# Mutating a minibinder against a Xanthomonadales rhodanese domain

The target was a rhodanese domain-containing protein from Xanthomonadales.

Target sequence: MAFRNLSPADADARARDGSLHLIDVRPSEERSIASAPVTYQGFEDGGLERLLALPKDTPLAFLCHRGGRSAQAAMYFAQQGFSELYNVVGGIDAWSLQVDPTIPRY

Starting binder: MDMVLRVAREARELSDDPYARYLAHKALIAVMGFASEIDRLDEADFDRVADEILDELRERIARPGSRYRPDEDFEELSRAVRRILAR

Computed backbone of the complex, before any changes:
């Protein structure tokens, strides 16, 4: 199993208590439309390299618009040897509906 | 030999333009989606595929009418990577 699914509510709770790092994999122009509280903001400007340098047992959860792109990122990190990986089901769209309705949908 | 890192590093050198960086980001995620296929490439095919992906990026960056289309841009780049891998 390359990664597990995680609800927006569980992702929020675990990012807040520090039991995982939540990573928004969307490019900056999408993040400017709608943002959730995340540990890491995208892969740009050396961000990918910094994430890949983390210990391979670091728990990582990936967030995108609707869950597709973040699943691809989770698969890649699994192939890079990371052992505890999550995809946020429904992405920031579901996060807006389920956790924080002040986040715009797009 | 990591195609995602190869593309990430070389795409940073293509342009400082925000649209170019945005497209490079979409291509990066697209490449992540084909990691299994890429792992099966020998060294010569790896280099050829990397170069062809970067050429695709150069062409799209140079295209007139550069509007941000988040889902369509990603899907077009994913299809391009699939075609390159099928060669």
């Amino acid at each position: 199993m390359a990664f597990r699914n995680l609800s927006p509510a569980d992702a929020d709770a675990r990012a807040r208590d520090g039991s995982l790092h939540l990573i928004d994999v969307r490019p900056s122009e999408e993040r400017s439309i709608a943002s959730a509280p995340v540990t890491y903001q995208g892969f740009e400007d050396g961000g990918l390299e910094r994430l890949l340098a983390l210990p391979k047992d670091t728990p990582l959860a990936f967030l995108c618009h609707r869950g597709g792109r973040s699943a691809q990122a989770a698969m890649y990190f699994a192939q890079q040897g990371f052992s505890e990986l999550y995809n946020v089901v429904g992405g920031i769209d579901a996060w807006s509906l389920q956790v924080d309705p002040t986040i715009p949908r797009y | 030999m990591d195609m995602v890192l190869r593309v990430a590093r070389e795409a940073r050198e293509l342009s400082d333009d925000p649209y170019a960086r945005y497209l490079a980001h979409k291509a990066l995620i697209a490449v992540m989606g084909f990691a299994s296929e890429i792992d099966r490439l020998d060294e010569a095919d790896f280099d050829r595929v990397a170069d062809e992906i970067l050429d695709e990026l150069r062409e799209r960056i140079a295209r007139p009418g550069s509007r941000y289309r988040p889902d369509e841009d990603f899907e077009e780049l994913s299809r391009a990577v699939r075609r390159i891998l099928a060669r």

All structures and binding outcomes here were computed predictions, and none was measured experimentally.

## L5F

The L5F mutant's predicted affinity probably stayed level with that of the starting design, which remained the parent. In the binder's first helix, phenylalanine lay against target Leu48, Glu49 and Leu52, just as leucine had. Binder Arg9 and Arg12 lost their salt bridges to target Glu49, while binder Asp71 picked up target His65 and Arg69, perhaps compensating.

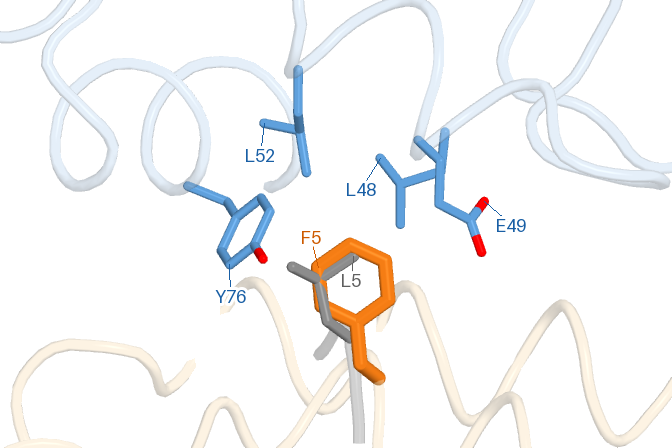
L5F beside target Leu48, Glu49, Leu52 and Tyr76, with the old side chain gray, the new one orange and target residues blue. Dashes in these pictures mark polar contacts in a single prediction; the description keeps to bonds found in a majority of the models.

## G33Q

When G33Q was introduced into the parent, predicted binding declined. Gly33, in the binder's second helix, had only grazed target Gln72, and glutamine packed against it. That added contact did not explain the decline, and the mutation was dropped.

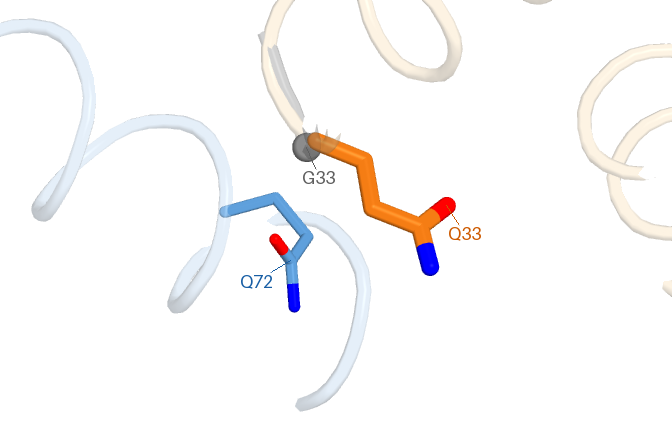
G33Q beside target Gln72.

## S36I

S36I registered as possibly neutral for predicted affinity and was not kept. Ser36, on the binder's second helix, had hydrogen-bonded to target Gln79, whereas isoleucine, lacking a hydroxyl, merely brushed it. The bond apparently contributed little.

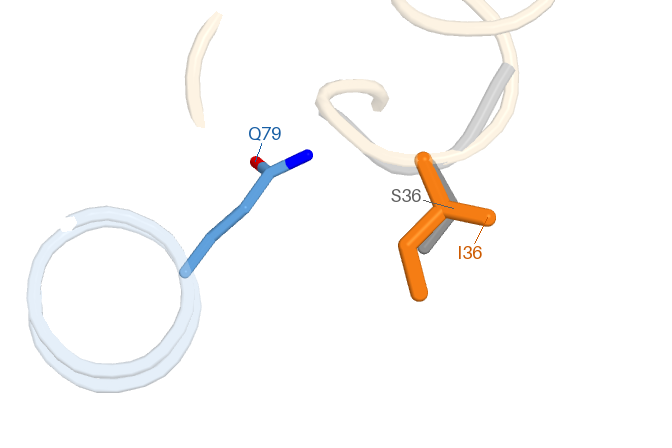
S36I beside target Gln79.

## H25F/G33Y

Once H25F/G33Y was introduced, the modelled interaction weakened, so the parent stood. Binder His25, in the second helix, had hydrogen-bonded to the backbone of target Val25 while resting against Arg26, Pro27 and Glu44. Phenylalanine touched target Pro27, Phe43 and Glu44, but its ring could not supply that bond. Binder Tyr33 leaned on target Gln72. Either mutation could have been responsible, especially as replacing Gly33 alone had already hurt.

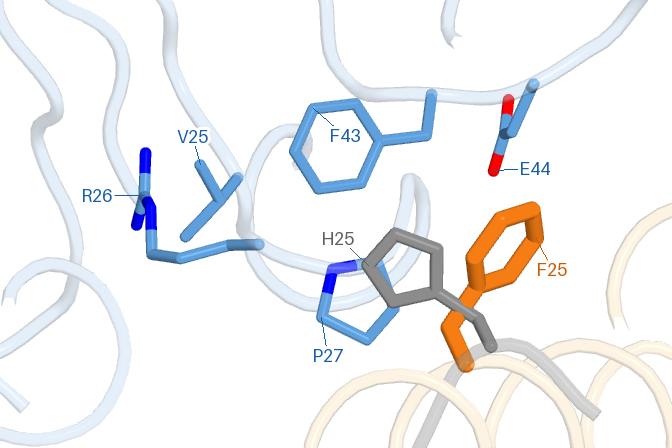
H25F among target Val25, Arg26, Pro27, Phe43 and Glu44.

## A35L/F74R

The A35L/F74R mutant's predicted affinity probably sank below the parent's, and it was set aside. In the binder's second helix, Leu35 made a backbone hydrogen bond to target Gln79, which alanine had scarcely reached. In the fourth helix, Phe74 had lain against target Arg69, but arginine found no lasting partner. Putting a positive charge near another may have been the cost, though neither mutation was tested alone.

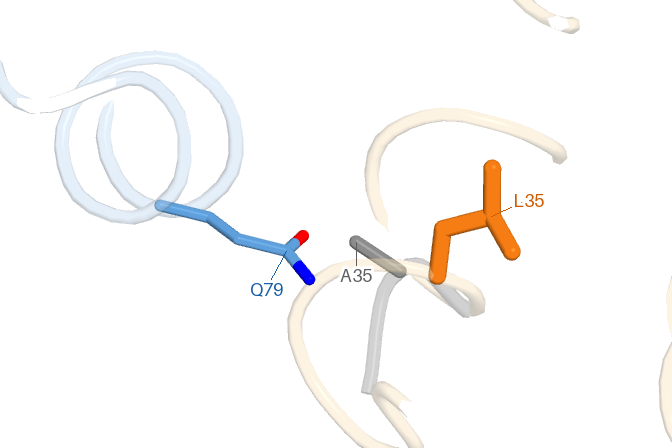
A35L beside target Gln79.

## Y68R

With Y68R in the parent, predicted binding held steady, and the mutation was not adopted. This binder loop position kept its packing against target Glu29 and added a salt bridge to it. Binder Tyr22, however, let go of target Pro27 and Glu29, one of several shifts that may have cancelled any benefit from the charge pair.

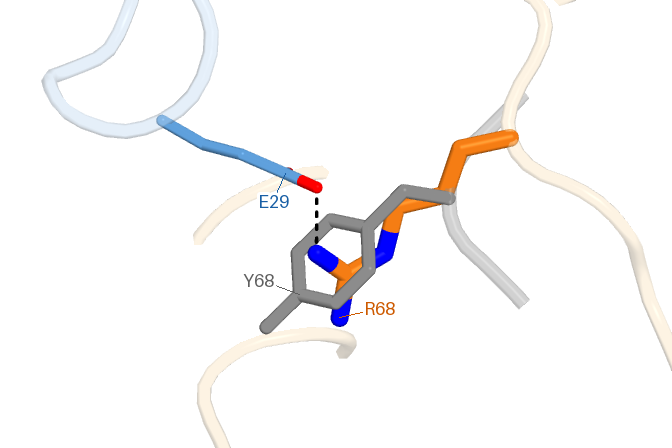
Y68R beside target Glu29.

## L5E/H25F

L5E/H25F was flagged as a possible loss of predicted affinity and went no further. Binder Glu5 gave up leucine's contacts with target Leu48, Glu49 and Leu52, a greasy, acidic patch ill suited to a carboxylate. Binder Phe25 packed broadly but again lacked the hydrogen bond to target Val25. That loss was common to both Phe25 mutants, which was suggestive without isolating a cause.

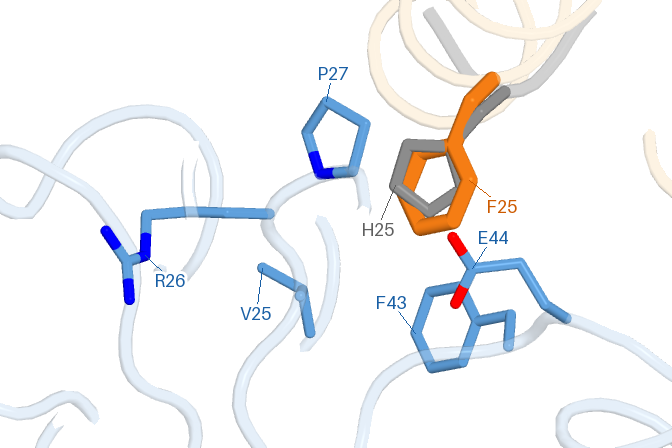
H25F with target Val25, Arg26, Pro27, Phe43 and Glu44.

## V4A

Once V4A was introduced, the modelled interaction persisted at about the same strength, and the parent was retained. Alanine in the binder's first helix still reached target Tyr76, so valine's extra methyl groups seemed dispensable. The salt bridge from binder Arg12 to target Glu49 disappeared without evident penalty.

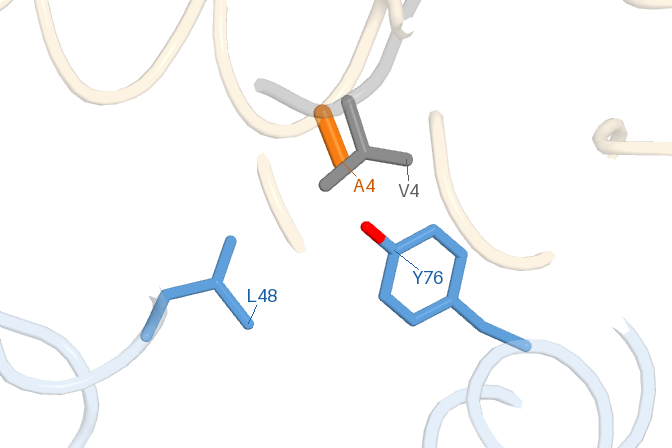
V4A beside target Leu48 and Tyr76.

## D17L/P64R

The D17L/P64R mutant's computed affinity probably matched the parent's, and neither mutation was kept. Both positions lay in binder loops with no stable hold on the target before or after. Binder Arg9 lost its salt bridge to target Glu49, again with little apparent consequence.

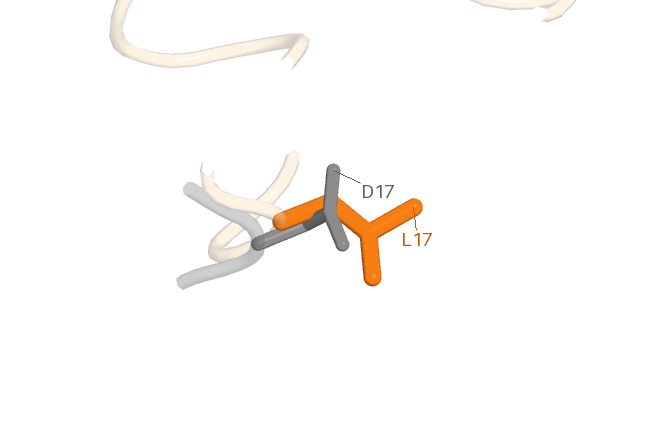
D17L, with no target residue near enough to draw.

## R9P/Y22E

When R9P/Y22E entered the parent, predicted binding declined sharply, and the mutant was discarded. Binder Arg9 had paired with target Glu49, and binder Tyr22 had covered target Pro27 and Glu29. The mutant could not be placed reliably on the target, leaving no new contacts to read. Proline may have disrupted the first helix, or glutamate on the second may have been repelled by target Glu29 and Glu30.

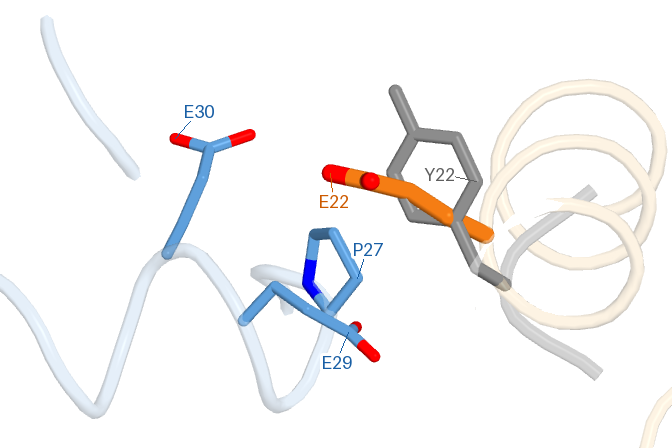
Y22E with target Pro27, Glu29 and Glu30.

## A8L/D39S

A8L/D39S registered as a possible gain in predicted affinity and became the new parent. In the binder's first helix, Ala8 had hardly reached target Leu48, and the longer leucine packed against it. In the second, Ser39 gave up aspartate's glancing contact with target Gln79. Elsewhere, binder Asp71 gained a hydrogen bond to target His65, and binder Leu5 left its patch. Better hydrophobic packing at position 8 was a plausible explanation, but removing the charge at 39 could also have helped.

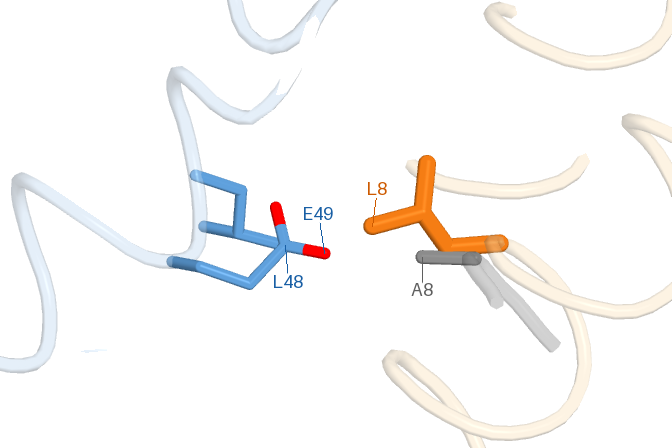
A8L beside target Leu48 and Glu49.

## V4Y/A35H

Once V4Y/A35H was added to this parent, the predicted interaction weakened, and the pair was dropped. Binder His35 packed against target Tyr76 and Gln79, which alanine had only skimmed, and hydrogen-bonded to Gln80. Binder Tyr4 stayed on target Tyr76 as valine had. However, binder Asp2 lost its hold on that ring, and binder Leu8 came off target Leu48. The larger side chains may have crowded the area around Tyr76 and displaced existing contacts.

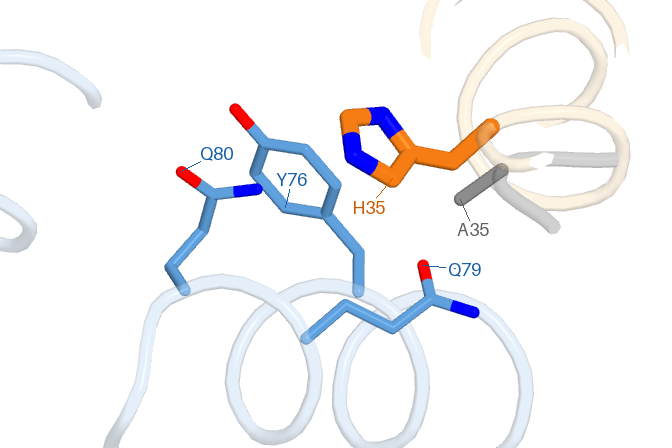
A35H with target Tyr76, Gln79 and Gln80.

## L8R/L28M

The L8R/L28M mutant's expected affinity probably stayed level with the parent's, so the leucines were retained. Binder Arg8 still lay against target Leu48, presumably through its aliphatic stem, and added a salt bridge to Glu49 and a hydrogen bond to the Phe43 backbone. Met28, on the binder's second helix, touched target Phe43 as leucine had. The new polar bonds may only have repaid the cost of stripping water from a charge.

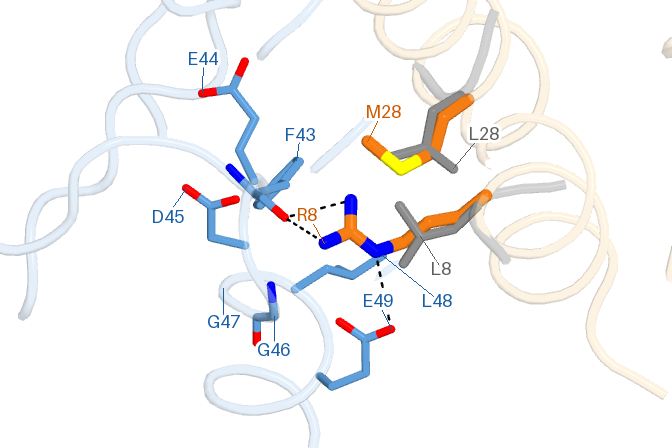
L8R and L28M along the target stretch from Phe43 to Glu49.

## H25W/D71S

When H25W/D71S was introduced, predicted binding fell steeply, and the parent stood. Binder Trp25 contacted target Pro27, Phe43 and Glu44 but lost histidine's bond to the Val25 backbone. In the binder's fourth helix, Asp71 had hydrogen-bonded to target His65 and formed salt bridges with Arg66 and Arg69, and the short, neutral serine kept none of this. Polar anchors thus vanished at separate sites, and their shares of the loss could not be told apart.

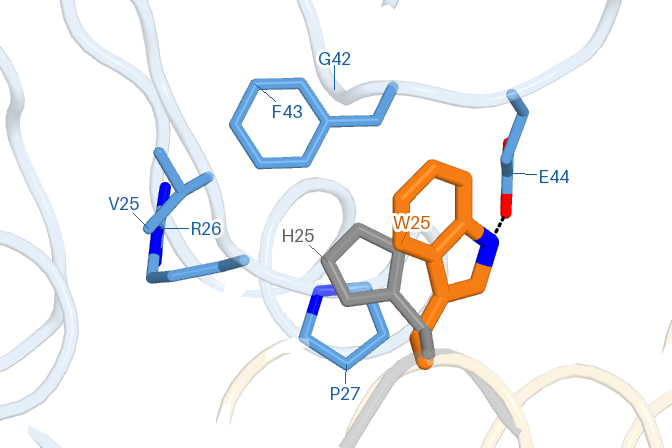
H25W among target Val25, Arg26, Pro27, Phe43 and Glu44.

## V4A in the A8L/D39S background

V4A, now tried in the newer parent, came out as possibly neutral for predicted affinity and was not carried forward. Alanine preserved the contact with target Tyr76. Binder Leu5 returned to target Leu48, Glu49 and Leu52 while binder Arg12 lost its salt bridge, suggesting that the first helix could trade contacts cheaply.

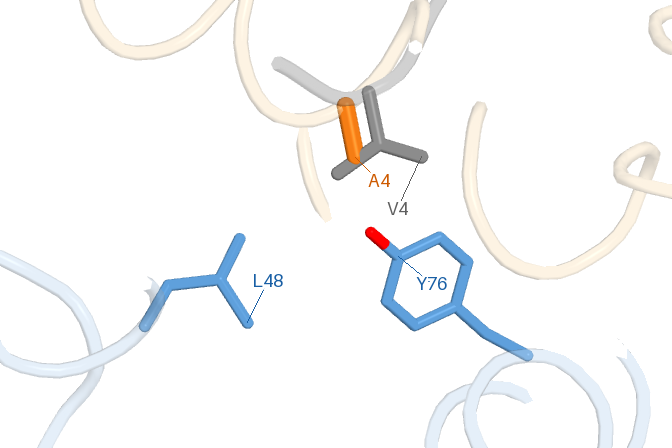
V4A with target Leu48 and Tyr76.

## R21Y

Once R21Y was introduced, the computed interaction weakened, so arginine stayed. Neither side chain at this position on the binder's second helix made a persistent target contact, leaving the result unexplained by contacts. Losing a positive charge near target Glu29, Glu44 and Asp45 may have removed some longer-range attraction.

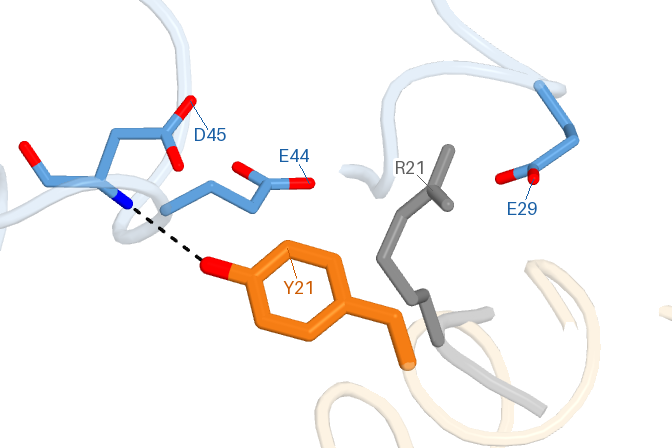
R21Y with target Glu29, Glu44 and Asp45.

## H25N

The H25N mutant's predicted affinity probably rose far above the parent's, and it became the parent in turn. Binder Asn25 kept the hydrogen bond to the target Val25 backbone and the contact with Pro27, while shedding histidine's packing against Arg26 and Glu44. Binder Ile29 now reached target Val25, binder Arg21 formed a salt bridge with target Asp45, and binder Leu5 touched target Leu52.

The smaller amide may have let the second helix seat more snugly while still satisfying the target backbone. That reading also fitted the mutants carrying phenylalanine or tryptophan, which were bulkier here and lacked the bond, although each had a second mutation.

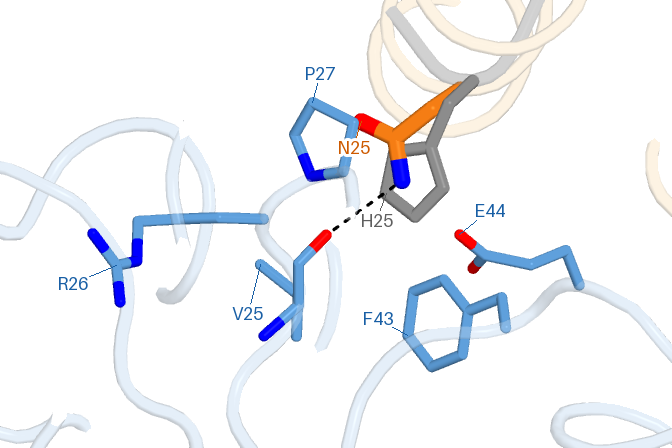
H25N among target Val25, Arg26, Pro27, Phe43 and Glu44.

## M32W

With M32W in the parent, predicted binding dropped sharply, and methionine was retained. Met32, on the binder's second helix, had nestled among target Phe43, Leu48, Ala73 and Tyr76. The mutant gave no trustworthy binding geometry, so I could only infer that a rigid indole was too large for a hollow that accommodated flexible methionine.

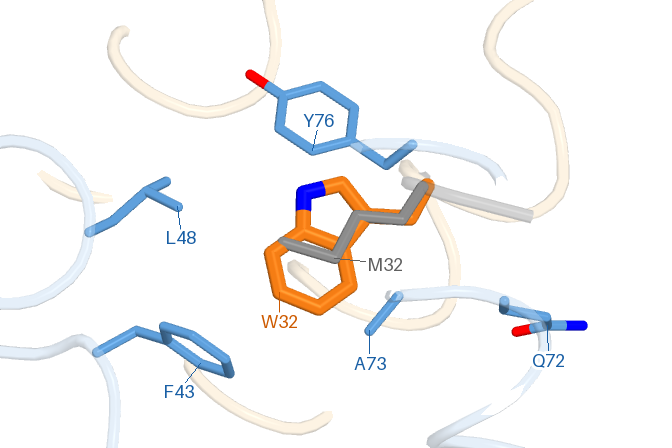
M32W with target Phe43, Leu48, Gln72, Ala73 and Tyr76.

## The final design and what the target wants

The best design was A8L/H25N/D39S, predicted to bind far better than the start, with a confidently modelled interface.

Final binder: MDMVLRVLREARELSDDPYARYLANKALIAVMGFASEISRLDEADFDRVADEILDELRERIARPGSRYRPDEDFEELSRAVRRILAR

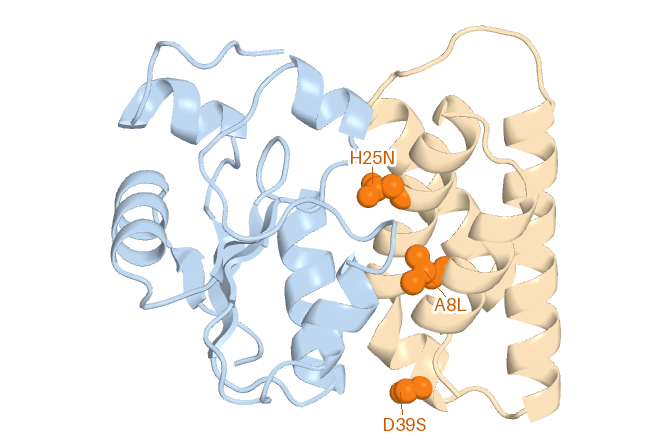
The final complex, with the target pale blue, the binder pale orange and side chains that differ from the start as orange spheres.

The predictions favored an interface built around the binder's second helix. The clearest preference was at binder position 25, for a compact polar side chain that could hydrogen-bond to the target Val25 backbone. Alongside it, hydrophobic binder residues Leu28, Ile29 and Met32 covered target Phe43, with the flexible methionine extending to Leu48, Ala73 and Tyr76. Binder position 8 appeared to suit a side chain long enough to reach target Leu48.

Around this core, the favored design matched charges, pairing binder Arg21, Lys26 and Asp71 with target Asp45, Glu30 and Arg69, respectively. It also kept aromatic rings at binder Tyr22, against target Pro27, and binder Phe74, against target Arg69, although these were only mutated alongside other positions. Binder positions 4, 36 and 68 tolerated the single mutations tried, and salt bridges to target Glu49 seemed optional.

The predictions argued against tryptophan at binder position 32, larger residues at Gly33 and tyrosine at Arg21. Less directly, through paired mutations, they also disfavored large aromatics at 25, proline in the first helix and removal of the acid at 71. Additional contacts alone were a poor guide, and the largest predicted gain came from making a side chain smaller while keeping its hydrogen bond.